The target is a UPF0033 domain-containing protein from bacteria, a small domain that mixes helices and strands. The binder is a nanobody, a single antibody domain that reaches its target mainly through three variable loops, CDR1, CDR2 and CDR3. Every structure and every change in binding described here comes from a structure prediction model's own judgement of the interface; nothing has been measured at the bench.

Target sequence: MASDSEVDVGEMGCGELIITLMRAMKPLKTGQVLKVRALDPGAFADIPAWCKMRGYELLAVPGKGNNDRYYIKKR
Starting nanobody: QVQLQESGGGLVQAGGSLRLSCAASGITISDYYLAWYRQTPGKQRERIAIINWNGRTSYVDSVKGRFTISRDDAKNTMYLQMNSLIPEDTAVYYCNLLRLVDLELHEFWGRGTQVTVSS

The site centers on a helical stretch of the target, P41, G42, F44, A45, D46 and P48. Beside it lie the strand residues L58, L59 and A60, and loop residues including E11, L39, D40, V61, P62, G63 and N67. Much of this surface is greasy, with F44 exposed near the middle and polar or charged groups such as D40, D46 and N67 around it. Binder residues are numbered sequentially along the chain shown. Each candidate below is compared with the running best, which at first is the starting nanobody.

### Candidate 1: I29L and W53F

I29 sits in CDR1 and has no steady contact with the target. W53, in CDR2, packs against the target's F44, P62 and G63. The two mutations swap one aliphatic side chain for another and a large aromatic ring for a smaller one.

The predicted effect is neutral, so the starting design remains the running best. L29 still makes no steady contact, while F53 now packs on G63 and K64. The smaller ring probably reaches a slightly different patch without a net gain.

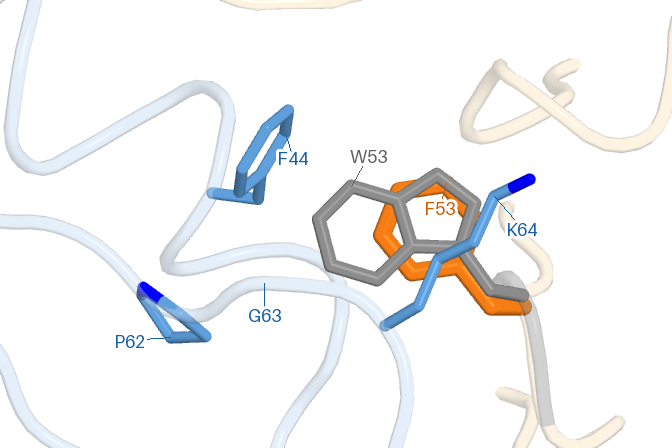
Close-up of W53F, with the old side chain in gray, the new one in orange and the target's F44, P62, G63 and K64 in blue. Throughout, dashed lines are the polar contacts of just the one model drawn; the text counts only contacts that most of the models share.

### Candidate 2: W53F

This candidate carries W53F alone, on the same starting design. The tryptophan again begins in contact with the target's F44, P62 and G63.

The calculation neither favors nor disfavors the change, and the running best stays put. F53 packs on G63 and K64, as it did alongside I29L. An aromatic ring of either size seems to be acceptable here, and direct contact between this side chain and F44 does not look essential.

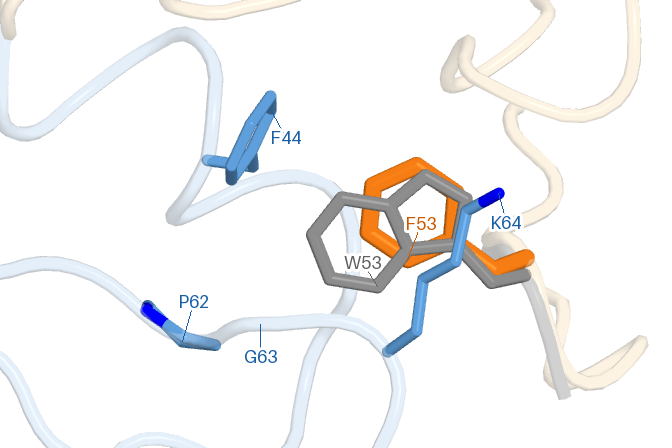
Close-up of W53F on its own, with the target's F44, P62, G63 and K64.

### Candidate 3: Y33D and S58F

Y33, in CDR1, packs on the target's P41 and F44. S58, in CDR2, hydrogen-bonds to the target's D40. One mutation puts a negative charge where an aromatic ring was; the other puts a bulky ring where a small polar group was.

Predicted affinity falls sharply, and the running best is unchanged. The model no longer places the complex reliably, so no new contacts can be read. A charge facing greasy P41 and F44, and the loss of a polar partner for D40, are both plausible causes, but the pair cannot be separated.

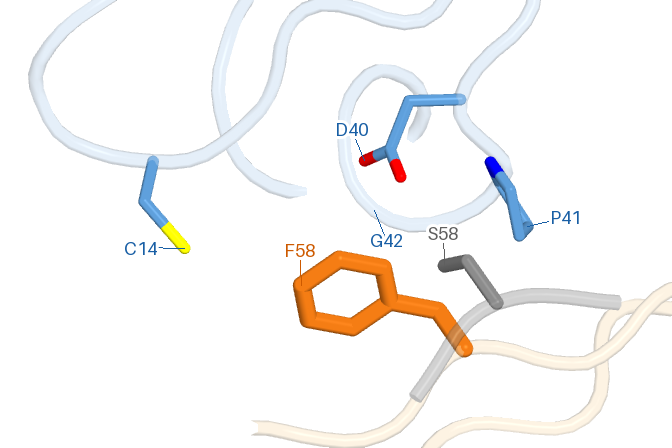
Close-up of S58F, with the target's C14, D40, P41 and G42.

### Candidate 4: L98Q and L105G

Both positions are in CDR3. L98 packs on the target's F44 and A45, and L105 packs on P48. The mutations replace one leucine with a polar side chain and the other with no side chain at all.

The pair is expected to hurt badly, and the running best holds. The predicted placement is too uncertain to assign contacts. Less greasy surface facing F44, A45 and P48 is a likely reason, though the share owed to each mutation is unknown.

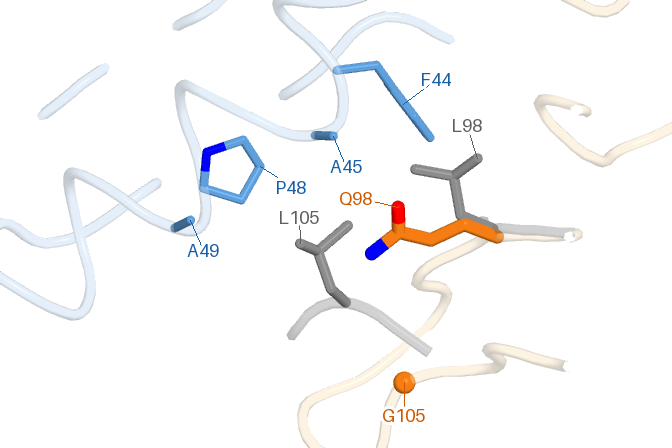
L98Q and L105G laid onto the earlier design's pose, with the target's F44, A45, P48 and A49.

### Candidate 5: Y33N and L100Q

Y33 touches the target's P41 and F44. L100, in CDR3, packs on F44, P48 and V61. Both mutations bring in polar amides.

The calculation strongly disfavors this combination, leaving the running best as it was. Once more the model cannot settle on a trustworthy arrangement. Amides are a poor match for a greasy surface, which may explain the drop, but the two positions changed together and neither can be singled out.

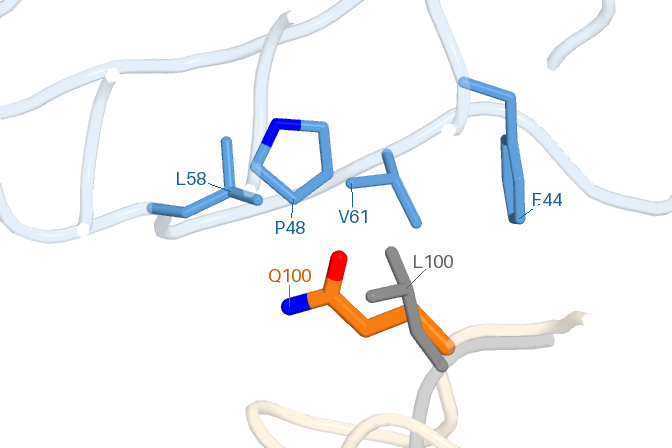
Close-up of L100Q, with the target's F44, P48, L58 and V61.

### Candidate 6: N54K, R56S and L98Q

In CDR2, N54 hydrogen-bonds to the target's N67, while R56 hydrogen-bonds to the backbone of L39 and packs on L39 and P41. In CDR3, L98 packs on F44 and A45. The mutations add a positive charge, shorten a long side chain and make a greasy one polar.

A large predicted loss follows, and the design is not carried forward. The binding pose becomes unreliable, so the fate of each contact is unclear. Three established contacts are disturbed at once, and the result does not say which matters most.

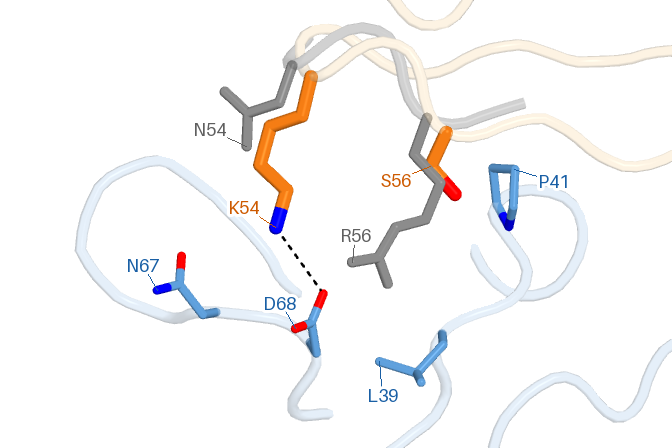
Close-up of R56S and N54K, with the target's L39, P41, N67 and D68.

### Candidate 7: Y33D, W53H and L98W

Y33 packs on the target's P41 and F44, W53 on F44, P62 and G63, and L98 on F44 and A45. The mutations introduce a charge, a smaller and more polar ring, and a much larger ring.

Predicted affinity falls by a wide margin, and the running best survives. D33 only grazes F44, H53 has no steady contact, and W98 keeps A45 alone. Elsewhere, I50 loses G42, R56 loses P41 and L105 loses P48, while L103 picks up L58. The group as a whole appears to weaken the packing around F44.

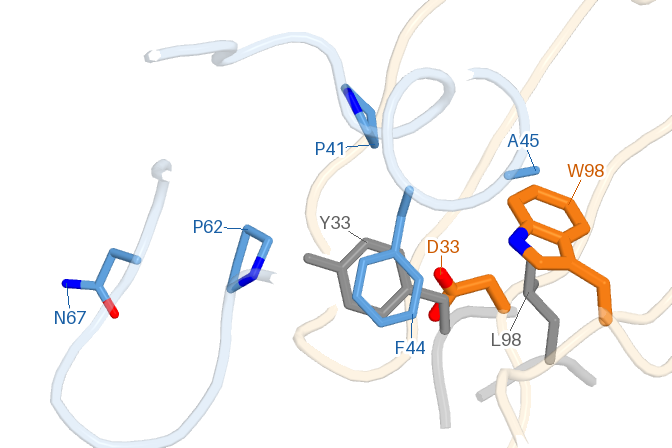
Close-up of L98W and Y33D, with the target's P41, F44, A45, P62 and N67.

### Candidate 8: Y33F

This single mutation removes only the hydroxyl group from Y33, which packs on the target's P41 and F44. The aromatic ring itself remains.

The predicted effect is negative, though not among the large losses, and the running best stays. F33 packs on the same two residues, so the listed contacts do not explain the drop. The tyrosine's polar hydroxyl may contribute something that the contacts do not capture.

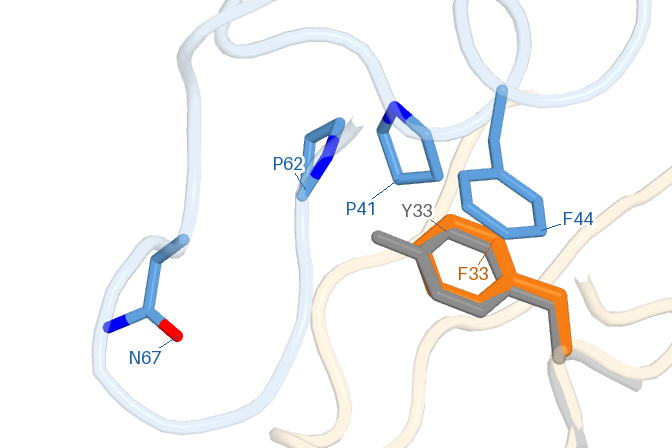
Close-up of Y33F, with the target's P41, F44, P62 and N67.

### Candidate 9: Y33V and L100Y

Y33 in CDR1 covers the target's P41 and F44; L100 in CDR3 covers F44, P48 and V61. Here the aromatic ring is removed from one position and another is introduced at the other.

The calculation favors this pair, and it becomes the running best. V33 keeps F44 but not P41, while Y100 holds all three of the leucine's contacts. N52 now packs on P41 and L103 on A60, whereas R56 loses its hydrogen bond to L39 and L105 its packing on P48. Tyrosine's larger aromatic surface may suit the patch around F44, but the gain belongs to the pair.

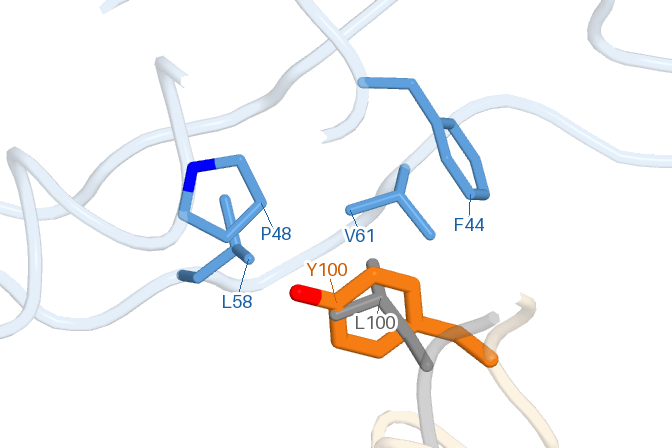
Close-up of L100Y, with the target's F44, P48, L58 and V61.

### Candidate 10: I50M, N52L and W53L

All three mutations fall in CDR2 of the new running best. I50 packs on the target's P41 and G42, N52 on P41, and W53 on F44, P62 and G63. Each residue becomes a flexible, greasy one.

This is predicted to be much worse, so it is set aside. The model gives no dependable pose. Greasiness alone evidently does not preserve this interface; the fit of the side chains may matter too, although the three effects remain tangled.

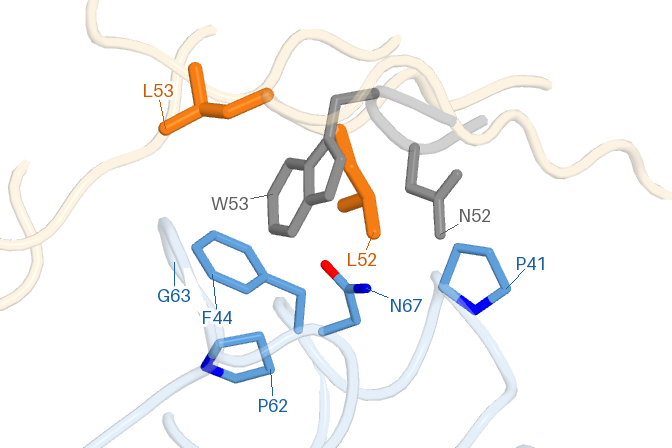
Close-up of W53L and N52L, with the target's P41, F44, P62, G63 and N67.

### Candidate 11: I50Y, T57R and L98M

I50 packs on the target's P41 and G42, T57 in CDR2 only brushes P41, and L98 packs on F44 and A45. The mutations add a ring, a positive charge and a more flexible greasy chain.

The combination is expected to hurt, and the running best does not change. Yet Y50 keeps P41 and G42 and adds A45, R57 still only brushes P41, M98 keeps both of its partners, and L103 gains V61. More contacts do not mean better predicted binding here, and the contact list offers no clear reason.

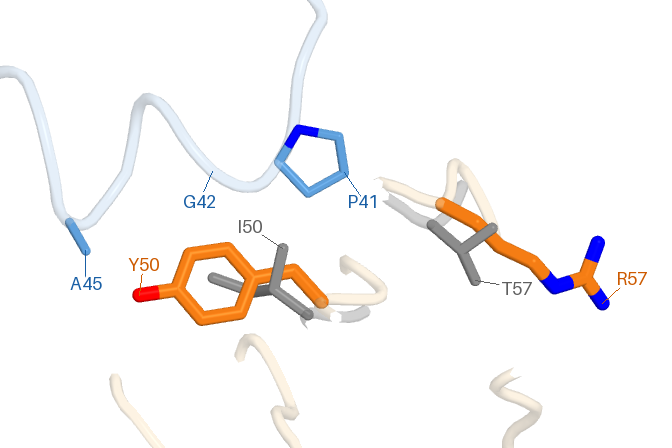
Close-up of I50Y and T57R, with the target's P41, G42 and A45.

### Candidate 12: I50Y

Now I50Y stands alone. The isoleucine it replaces packs on the target's P41 and G42.

Predicted affinity drops steeply, and the running best is kept. Y50 still packs on P41 and G42, and L103 again gains V61, so lost contacts are not the explanation. The bulkier ring may strain its surroundings. The previous candidate fell less far, so T57R, L98M or both may have softened the damage.

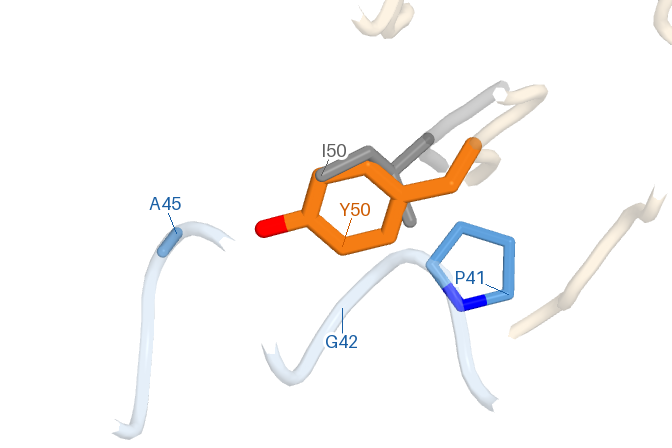
Close-up of I50Y on its own, with the target's P41, G42 and A45.

### Candidate 13: R56Y and L98I

In the running best, R56 forms a salt bridge with the target's E11 and packs on L39 and P41. L98 packs on F44 and A45. One mutation trades a charge for a ring; the other merely reshapes a greasy side chain.

The predicted effect is close to nil, and the running best stays in place. Y56 keeps P41 but loses E11 and L39, while I98 retains both of its contacts. The E11 salt bridge therefore seems dispensable in this pairing, perhaps because it adds little overall.

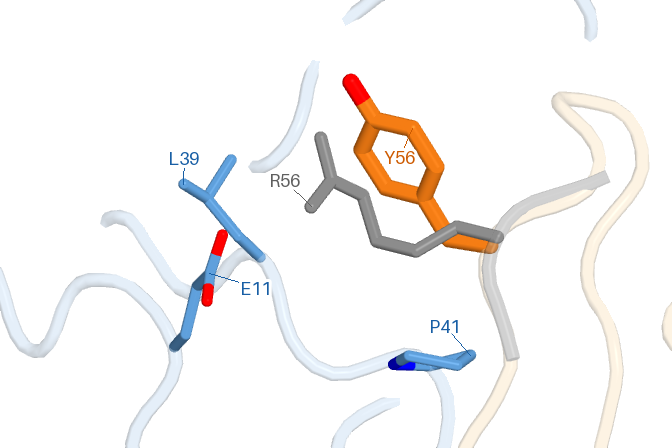
Close-up of R56Y, with the target's E11, L39 and P41.

### Candidate 14: V33Y, W53R and D102N

V33 packs on the target's F44, W53 on F44, P62 and G63, and D102 in CDR3 has no steady contact. The mutations restore a tyrosine in CDR1, replace a ring with a positive charge in CDR2 and remove a negative charge from CDR3.

The calculation favors the trio, which becomes the running best. Y33 regains P41 beside F44, R53 only grazes its old partners, and N102 still touches nothing steadily. The restored aromatic packing may help, but credit cannot be divided among the three.

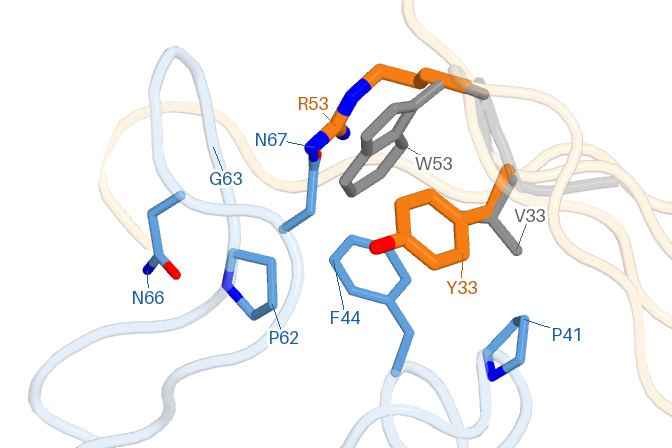
Close-up of W53R and V33Y, with the target's P41, F44, P62, G63, N66 and N67.

### Candidate 15: R53Y, Y100L and L105E

R53 lightly touches the target's F44, P62 and G63. Y100 packs on F44, P48 and V61, and L105 has no steady contact. The mutations put a ring at 53, return leucine to 100 and place a negative charge at 105.

A steep fall is predicted, and the running best remains. Y53 packs on G63 and K64, L100 loses P48, and E105 forms a salt bridge with K52; the binder's D31 also pairs with K64. Two new salt bridges do not rescue the design. Losing tyrosine's larger surface at 100 may contribute, but the test is not isolated.

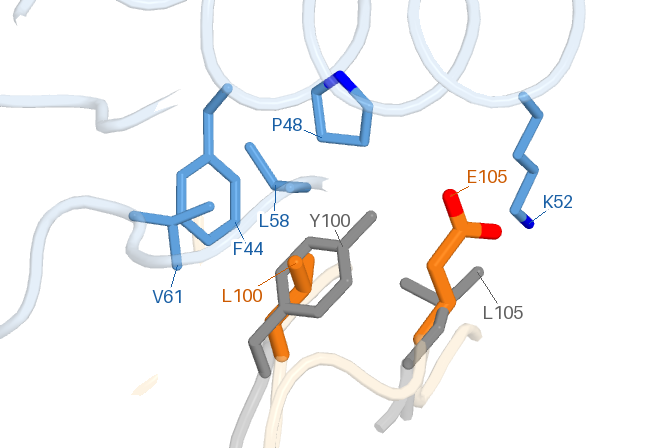
Close-up of Y100L and L105E, with the target's F44, P48, K52, L58 and V61.

### Candidate 16: R53K and L98S

R53 grazes the target's F44, P62 and G63, while L98 packs on F44 and A45. The first mutation keeps the positive charge; the second swaps a greasy side chain for a small polar one.

The predicted effect is negative, and the running best is retained. K53 barely reaches G63, S98 only skims F44, and both R47 and I50 lose their packing on G42. Serine offers little greasy surface to F44 and A45, a likely part of the loss.

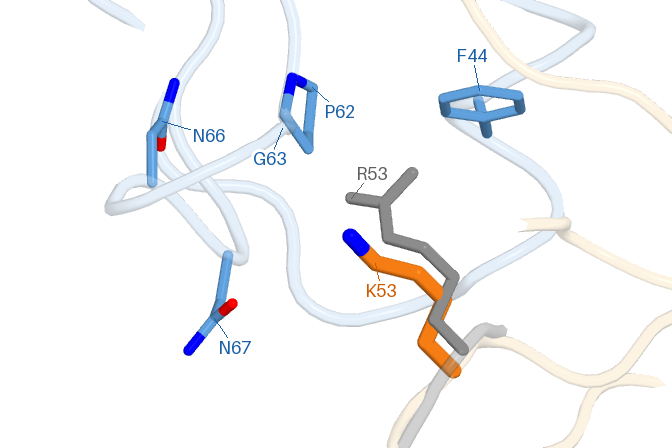
Close-up of R53K, with the target's F44, P62, G63, N66 and N67.

### Candidate 17: R99E

R99, in CDR3, makes only slight contact with the target's F44. This lone mutation reverses its charge from positive to negative.

Predicted affinity rises, and the design becomes the running best. E99 touches F44 just as lightly as the arginine did, so the contacts do not account for the gain. The change in charge may matter over a longer range, but no specific partner is visible.

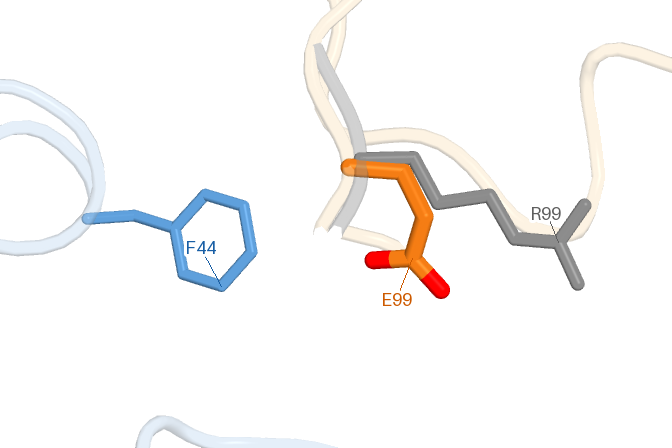
Close-up of R99E, with the target's F44.

### The overall best

The design carrying R99E is the overall best, and it is predicted to bind far better than the starting nanobody. It differs by W53R, L100Y, D102N and R99E; position 33 has returned to its original tyrosine.

Best design: QVQLQESGGGLVQAGGSLRLSCAASGITISDYYLAWYRQTPGKQRERIAIINRNGRTSYVDSVKGRFTISRDDAKNTMYLQMNSLIPEDTAVYYCNLLEYVNLELHEFWGRGTQVTVSS

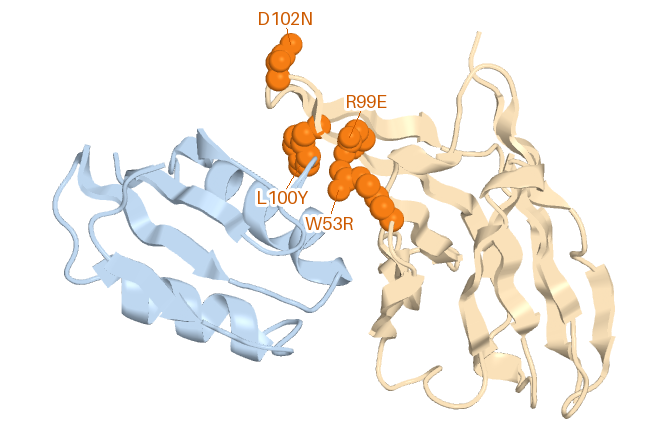
The whole final complex, with the target in pale blue, the binder in pale orange and the side chains that differ from the start as orange spheres.

### What this target wants from a binder

The predictions favor a greasy, well-fitted core around the target's F44, with polar contacts at its edges. At 33, tyrosine is the best supported choice: removing its hydroxyl alone hurts, and aspartate and asparagine appear only in failed combinations, though valine was tolerated beside L100Y. At 50, keep isoleucine, since tyrosine alone is strongly disfavored even with its contacts intact.

At 98, a mid-sized aliphatic side chain suits F44 and A45. Isoleucine was neutral beside R56Y, while glutamine, serine and tryptophan appeared only in losing groups. At 100, tyrosine covers F44, P48 and V61 and arrived with a gain, though never tested alone.

Position 53 is more forgiving: phenylalanine for tryptophan was neutral, and arginine came with a gain, but the other replacements all sat in losing groups. At 99, glutamate is favored over arginine, for reasons the contacts leave open.

Around the edge, R47 with D46, N54 with N67 and S58 with D40 are worth preserving, though none was tested alone. R56 looks more negotiable. Above all, avoid putting polar or charged groups against the greasy center, and do not take extra contacts or salt bridges as proof of a better design.